# Shaping a minibinder against a streptococcal IPExxxVDY family protein

Target, an IPExxxVDY family protein from Streptococcus: MLGIELRIAINELVVIDRLLKLLDTSHQIDHSHFFYRNVDMDYSETINWKEYFSTPATGYLHLKRIFLGEYIEDAIIIISGNEDKVDFIIEFQAESLTNKEIKNIKNFILESDMSISDKDIEVFYEEY

Starting binder, 63 residues: MTIRELREAMRRFSSNTLDLLDLMGDYYRRERGRVNAPEFQRLYHSVSQAYRRTMRAFRAALR

Predicted structure:
Amino acid sequence: MLGIELRIAINELVVIDRLLKLLDTSHQIDHSHFFYRNVDMDYSETINWKEYFSTPATGYLHLKRIFLGEYIEDAIIIISGNEDKVDFIIEFQAESLTNKEIKNIKNFILESDMSISDKDIEVFYEEY
Amino acid sequence: MTIRELREAMRRFSSNTLDLLDLMGDYYRRERGRVNAPEFQRLYHSVSQAYRRTMRAFRAALR
């Protein structure tokens, strides 16, 4: 299992939509749940993230695949937070990852020009 | 208890809880109008936060 947690700046919540584009998630969403204006809906770029996180909230996506320098199948994305902080979490099954491979995944995000710094990323790897 | 048993527990917890989040979302989508929306949204968020806390505890125990 590889997990990536990204802290999103409250004044730059549009980064959520840019991250999903960077990960090449268009047409790869198997299912999603976003509780917006009292409706559970699929992910949409029309969601106002400042409104969405004005109260504690969680969005969920199951992706058939994502791109992190290479294609990764069967990933979960959780977007969770409140008016003070928002986290973007990526989780997927991974086996026999080297430290170099883990660093390359982190660098893919850092080199993406998303205004995300090293201090805002945490990467976890555990073999199951 | 062994490290192997702890990793298996972590895997089952992760799989079951992510499935629960999906089932909760599907239930709400089908039963909209019969469910208190703000209470359900708070519950959904609480389950998500419990997942994250428990996964962090598992990772700490495996170090």
């Amino acid at each position: 299992m590889l997990g990536i947690e990204l802290r999103i700046a409250i004044n730059e919540l549009v980064v959520i939509d840019r991250l999903l584009k960077l990960l090449d998630t268009s047409h790869q969403i198997d299912h999603s749940h976003f509780f917006y204006r009292n409706v559970d809906m699929d992910y949409s770029e029309t969601i106002n993230w400042k409104e969405y996180f004005s109260t504690p909230a969680t969005g969920y996506l199951h992706l058939k695949r994502i791109f992190l320098g290479e294609y990764i199948e069967d990933a979960i994305i959780i977007i969770s937070g409140n008016e003070d902080k928002v986290d973007f979490i990526i989780e997927f099954q991974a086996e026999s990852l080297t430290n170099k491979e883990i660093k390359n995944i982190k660098n893919f995000i850092l080199e993406s020009d998303m205004s995300i710094s090293d201090k805002d990323i945490e990467v976890f790897y555990e073999e199951y | 208890m062994t490290i192997r048993e702890l990793r298996e527990a972590m895997r089952r917890f992760s799989s079951n809880t992510l499935d629960l989040l999906d089932l909760m979302g599907d239930y709400y989508r089908r039963e909209r109008g019969r469910v208190n929306a703000p209470e359900f949204q708070r519950l959904y968020h609480s389950v998500s936060q419990a997942y994250r806390r428990t996964m962090r505890a598992f990772r700490a125990a495996l170090r």

The site was mostly target strands, with neighboring loops. The binder laid two helices across it, reaching from target F35 and D40 at one end, past H33 and Y60, to E5, F124 and the C-terminal Y128 at the other. All structures and binding changes here came from prediction, with no laboratory measurement. Each mutant was compared with the parent sequence, the best design up to that point.

## Both ends of the site

The first mutant was M10→A/S15→Q/L62→I. Binder M10 had rested on target Y128 and L62 on target E126, while S15 had no lasting contact. The modelled interface deteriorated sharply. No reliable bound arrangement emerged, so the loss could not be traced to any one replacement.

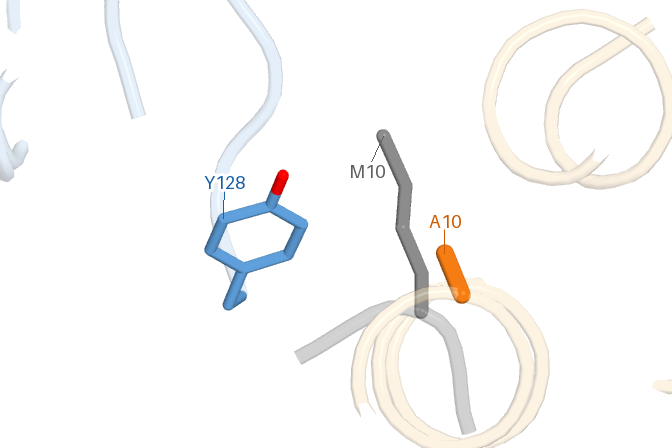
M10→A overlaid on the parent's pose near target Y128, with the old side chain in gray, the new one in orange and target residues in blue. Throughout, dashed lines are the polar contacts of just the one model drawn; only those that persist from model to model count as bonds in the text.

In D26→Y/F40→L/Y51→T, binder D26 had hydrogen-bonded to target H33, F40 had leaned on target F35, and Y51 had touched target I78 and hydrogen-bonded to E91. Predicted affinity fell steeply. Again the binder could not be placed with confidence. Shrinking two aromatic side chains may have cost packing, though the bulkier residue at 26 could also have contributed.

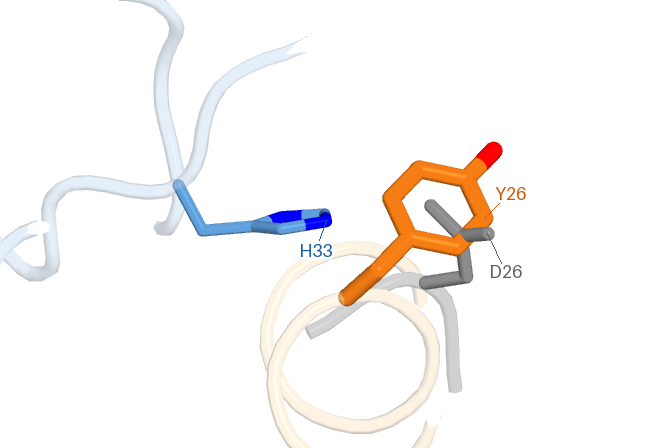
D26→Y overlaid on the parent's pose beside target H33.

Q41→R changed a second-helix residue that had lain against target F35. This mutant was predicted to bind more tightly and became the parent sequence. Arginine kept the F35 contact and added hydrogen bonds to the backbone of target F35, Y52 and T55, and to the T55 side chain. Its long reach and multiple donor groups probably let it engage oxygens that glutamine had missed.

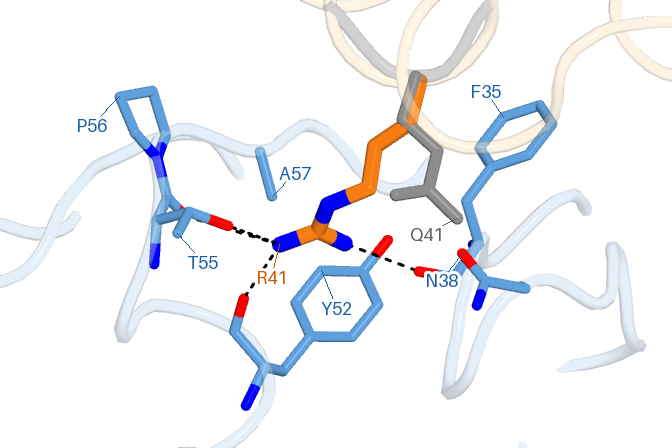
Q41→R among target F35, Y52, T55 and P56.

Next came G25→N/R59→H. Binder G25 had only grazed target H33, F35 and D40, and R59 had rested on target F124. The pair underperformed badly in silico. N25 pressed against target H33 and H59 touched F124 and E126, but binder D22 lost its hydrogen bonds to H33 and binder L21 left target Y60. A side chain at 25 may have crowded the helix, although histidine also removed a dependable positive charge from an acidic area.

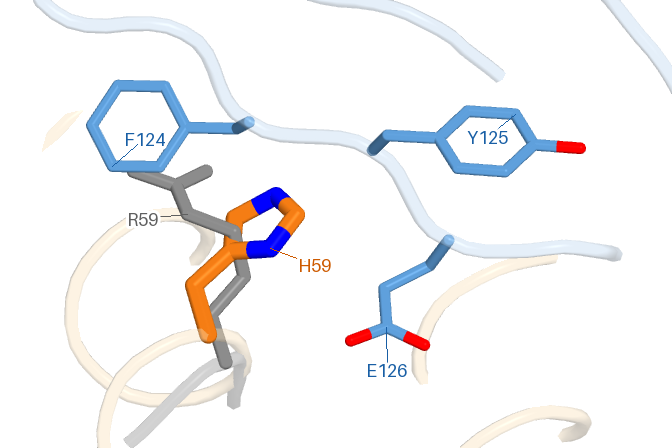
R59→H beside target F124, Y125 and E126.

## Around target D40 and F35

R29→L replaced a binder arginine that had formed salt bridges with target D40 and D42 and a hydrogen bond to the S32 backbone. Predicted affinity fell. Leucine barely reached D40, and with no charge or side-chain donor it presumably had little to offer this acidic patch.

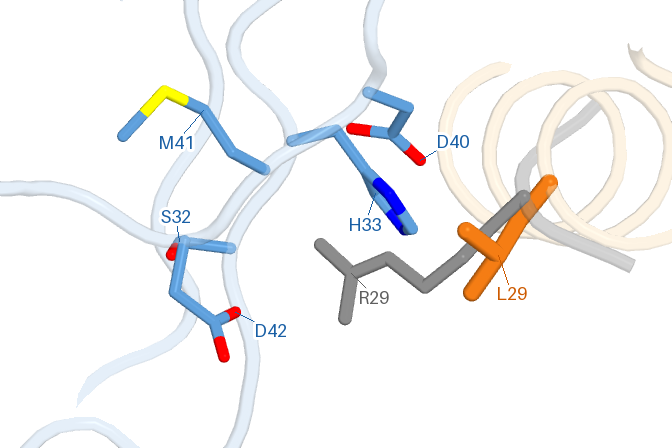
R29→L near target S32, D40 and D42.

R7→L/R29→N changed that arginine along with binder R7, which had paired with target E126 and touched Y128. This mutant, too, was predicted to bind worse. L7 lay against E126 and Y128, and N29 hydrogen-bonded to target D40, but both positions lost their salt bridges. A neutral hydrogen bond seemed a poor substitute for charge at 29, though the replacement at 7 may have shared the blame.

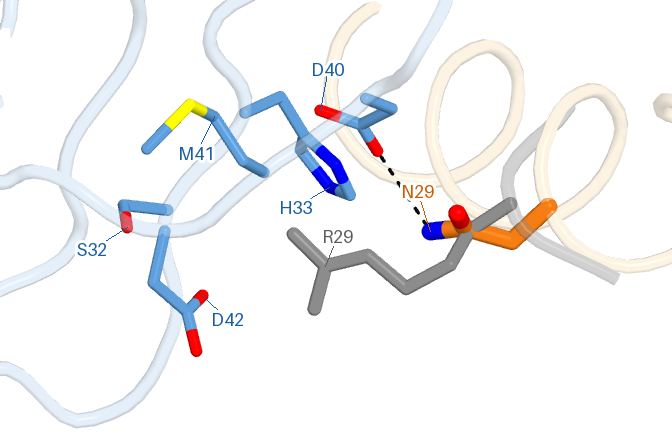
R29→N near target S32, D40 and D42.

A37→L enlarged a binder residue that had touched target N38. The modelled interface was essentially unchanged, and alanine stayed. Leucine reached target F35 as well, while binder Y28 lost its hydrogen bond to the N38 backbone, so gain and loss may have cancelled.

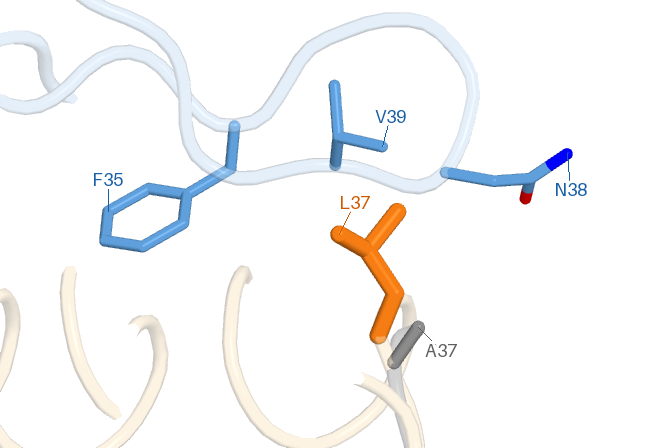
A37→L beside target F35, N38 and V39.

## The target's histidines and the strands beyond

In R11→V/D26→L, binder R11 had rested on target Y128 and D26 had hydrogen-bonded to target H33. Predicted affinity held about level, and the parent sequence was kept. Each new side chain packed against the same partner, suggesting that neither the charge at 11 nor the hydrogen bond at 26 was essential.

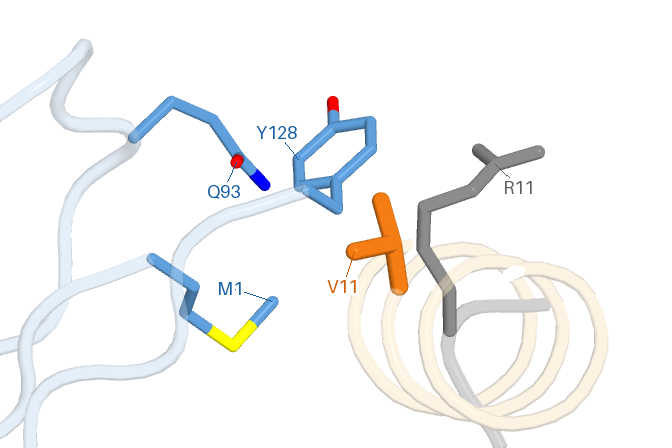
R11→V near target M1, Q93 and Y128.

D22→E/R52→L altered both helices. Binder D22 had hydrogen-bonded to target H31 and H33 and touched Y60; R52 had formed salt bridges with target E5 and D87 and lain against I89. The mutant outperformed the parent sequence in silico and took its place. E22 now hydrogen-bonded to target H31, Y60 and H62, and L52 kept the I89 contact while binder R56 picked up D87. Glutamate's extra methylene plausibly brought new partners within reach, and leucine suited the nonpolar I89, but neither replacement was tested alone.

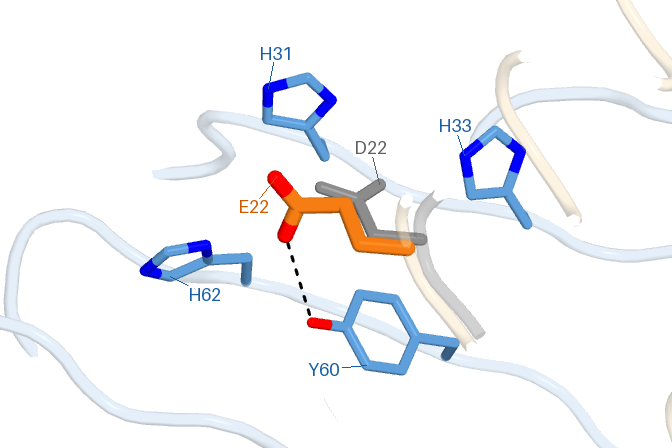
D22→E among target H31, H33, Y60 and H62.

D26→S shortened a binder side chain that by then hydrogen-bonded to both target H31 and H33. The mutant was predicted to bind about as well, and aspartate was retained. Serine only brushed H33. As with leucine earlier, those hydrogen bonds appeared dispensable.

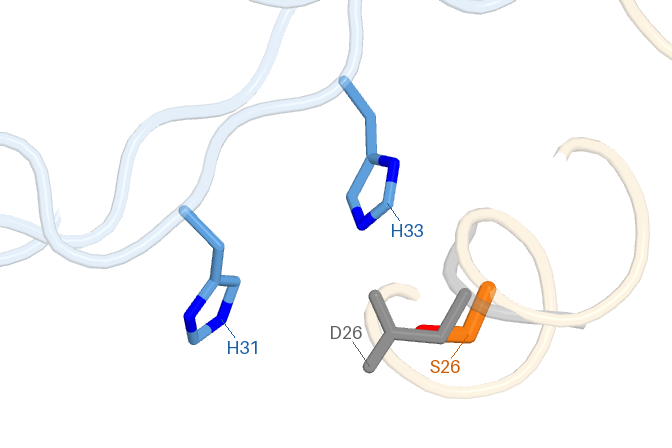
D26→S beside target H31 and H33.

R7→N/E22→I/R56→H replaced three charged binder residues. R7 had paired with target E126, E22 had bonded to target H31, Y60 and H62, and R56 had paired with target E5 and D87. Predicted affinity dropped a long way. N7 scarcely touched the target, I22 kept only packing on Y60, and H56 settled against target R7 and F124. Losing the hydrogen bonds at 22 was a plausible cause, but the lost salt bridges could not be ruled out.

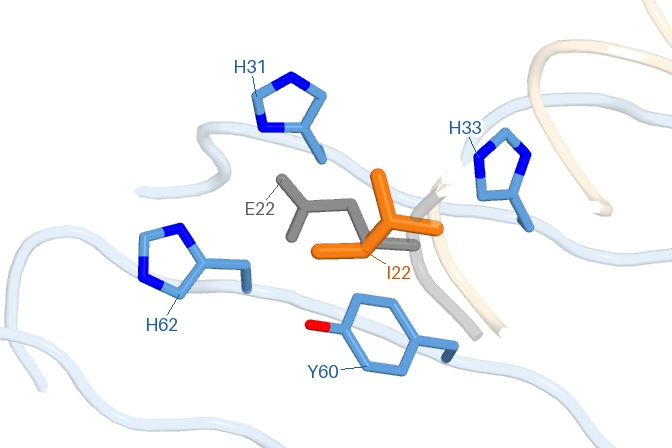
E22→I among target H31, H33, Y60 and H62.

## The aromatic contacts and the area near target E5

In S14→A/Y28→F/F40→Y, binder S14 had skimmed target M1 and E91. Binder Y28 and F40 had both packed on target F35, with Y28 also touching D40 and hydrogen-bonding to the N38 backbone. The modelled interface neither improved nor deteriorated appreciably, so the parent sequence stood. A14 made no lasting contact, and both new rings stayed on F35. The rings probably mattered more than their hydroxyls.

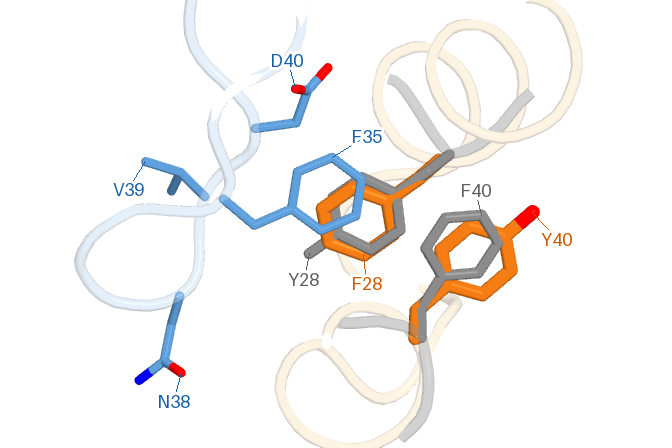
Y28→F and F40→Y near target F35, N38, V39 and D40.

M10→F/R59→L changed binder M10, then resting on target E126, and R59, which had paired with target E5 and touched F124. The mutant was predicted to bind much more weakly. F10 found no stable partner, and L59 packed on target F124 and E126 without a salt bridge. Either the rigid ring at 10 or the missing charge at 59 could have been responsible.

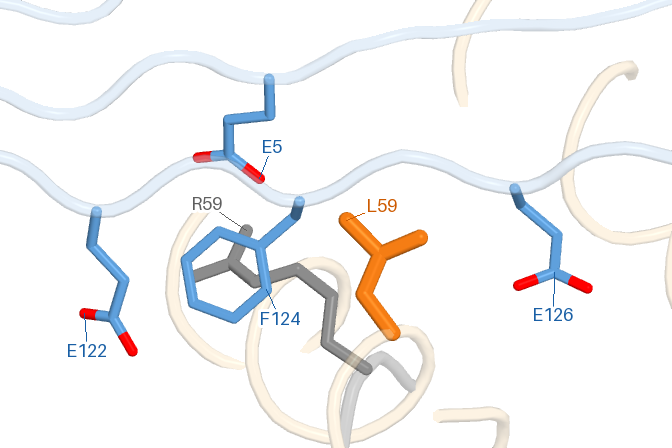
R59→L near target E5, F124 and E126.

S14→R/S48→A/R56→L combined replacements at the lightly engaged binder S14, at S48, which had hydrogen-bonded to target T58, and at R56, which had paired with target E5 and D87. Predicted affinity rose, making this the new parent sequence. R14 formed a salt bridge with target E91, touched G3 and hydrogen-bonded to the backbone of I4 and F92. A48 still packed on target T58, and L56 lay against target R7 and F124. The new anchor at 14 was an attractive explanation, though removing a positive charge near target R7 may also have helped.

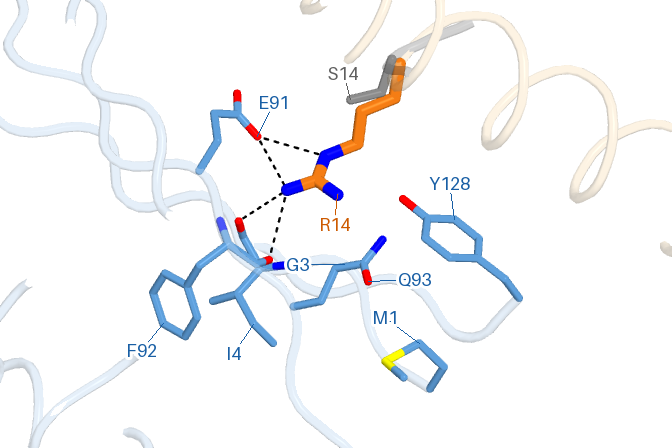
S14→R among target G3, I4, E91 and F92.

L52→A/M55→E/R59→L fell entirely on the second helix. Binder L52 had packed on target R7 and I89, M55 had grazed target E5, R7 and E126, and R59 had bridged target E5 and E126. The modelled interface deteriorated severely. With no trustworthy bound structure, the cause remained uncertain, but the mutant had less nonpolar bulk and more negative charge beside target glutamates.

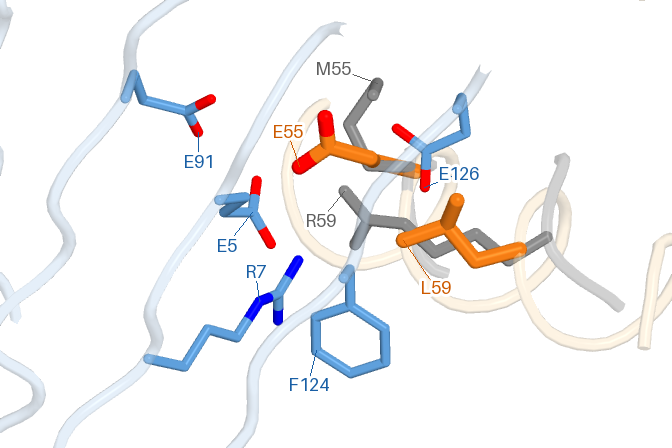
R59→L and M55→E overlaid on the parent's pose near target E5, R7, F124 and E126.

In M10→K/R29→Y/L56→E, binder M10 had touched target E126, R29 had held target D40 and D42, and L56 had packed on target R7 and F124. This mutant was predicted to bind far worse. K10 stayed on E126 and E56 paired with target R7, but Y29 hardly reached D40. Binder R14 also lost its hydrogen bonds to the target backbone, and binder E22 its bond to H62. Losing arginine at 29 probably contributed, as it appeared to before.

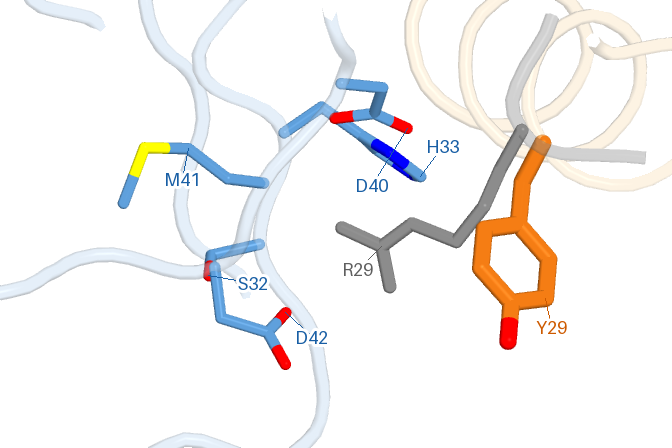
R29→Y near target S32, D40 and D42.

## What this target wants from a binder

The best design carried S14→R/D22→E/Q41→R/S48→A/R52→L/R56→L. It had a confidently modelled interface and was predicted to bind far better than the starting binder.

Its sequence: MTIRELREAMRRFRSNTLDLLELMGDYYRRERGRVNAPEFRRLYHSVAQAYLRTMLAFRAALR

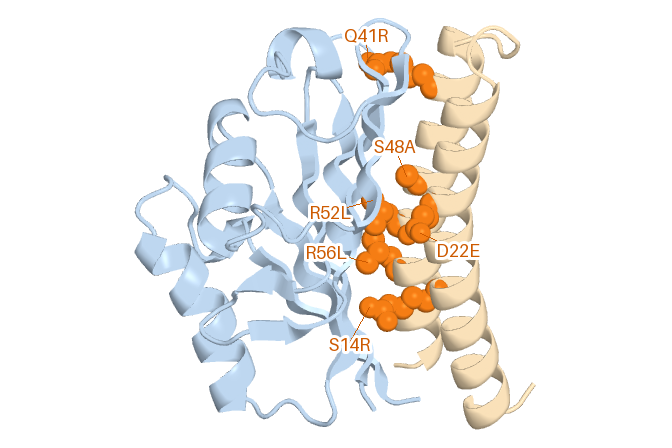
The final complex, with the target in pale blue, the binder in pale orange and side chains that differ from the start as orange spheres.

The predictions favored long, charged binder side chains able to reach several partners. The clearest cases, each tested alone, were R41 against the target backbone around F35, Y52 and T55, and R29 against target D40 and D42. Support for R14 at target E91 and nearby backbone, E22 among target H31, Y60 and H62, and R59 between target E5 and E126 came only from combined replacements.

Around those anchors, the favored design used packing: leucines at 52 and 56 against target R7, I89 and F124, aromatic rings at 28 and 40 on target F35, and Y51 on target I78. Binder positions 11, 26 and 37 tolerated modest changes without predicted gain.

The predictions argued most directly against removing the positive charge at 29. Every mutant that replaced M10 or R59 also did much worse in silico, though always with other changes present. The same caution applied to a nonpolar residue at 22, a side chain at 25, small residues at 51 or 52, and glutamate at 55 or 56.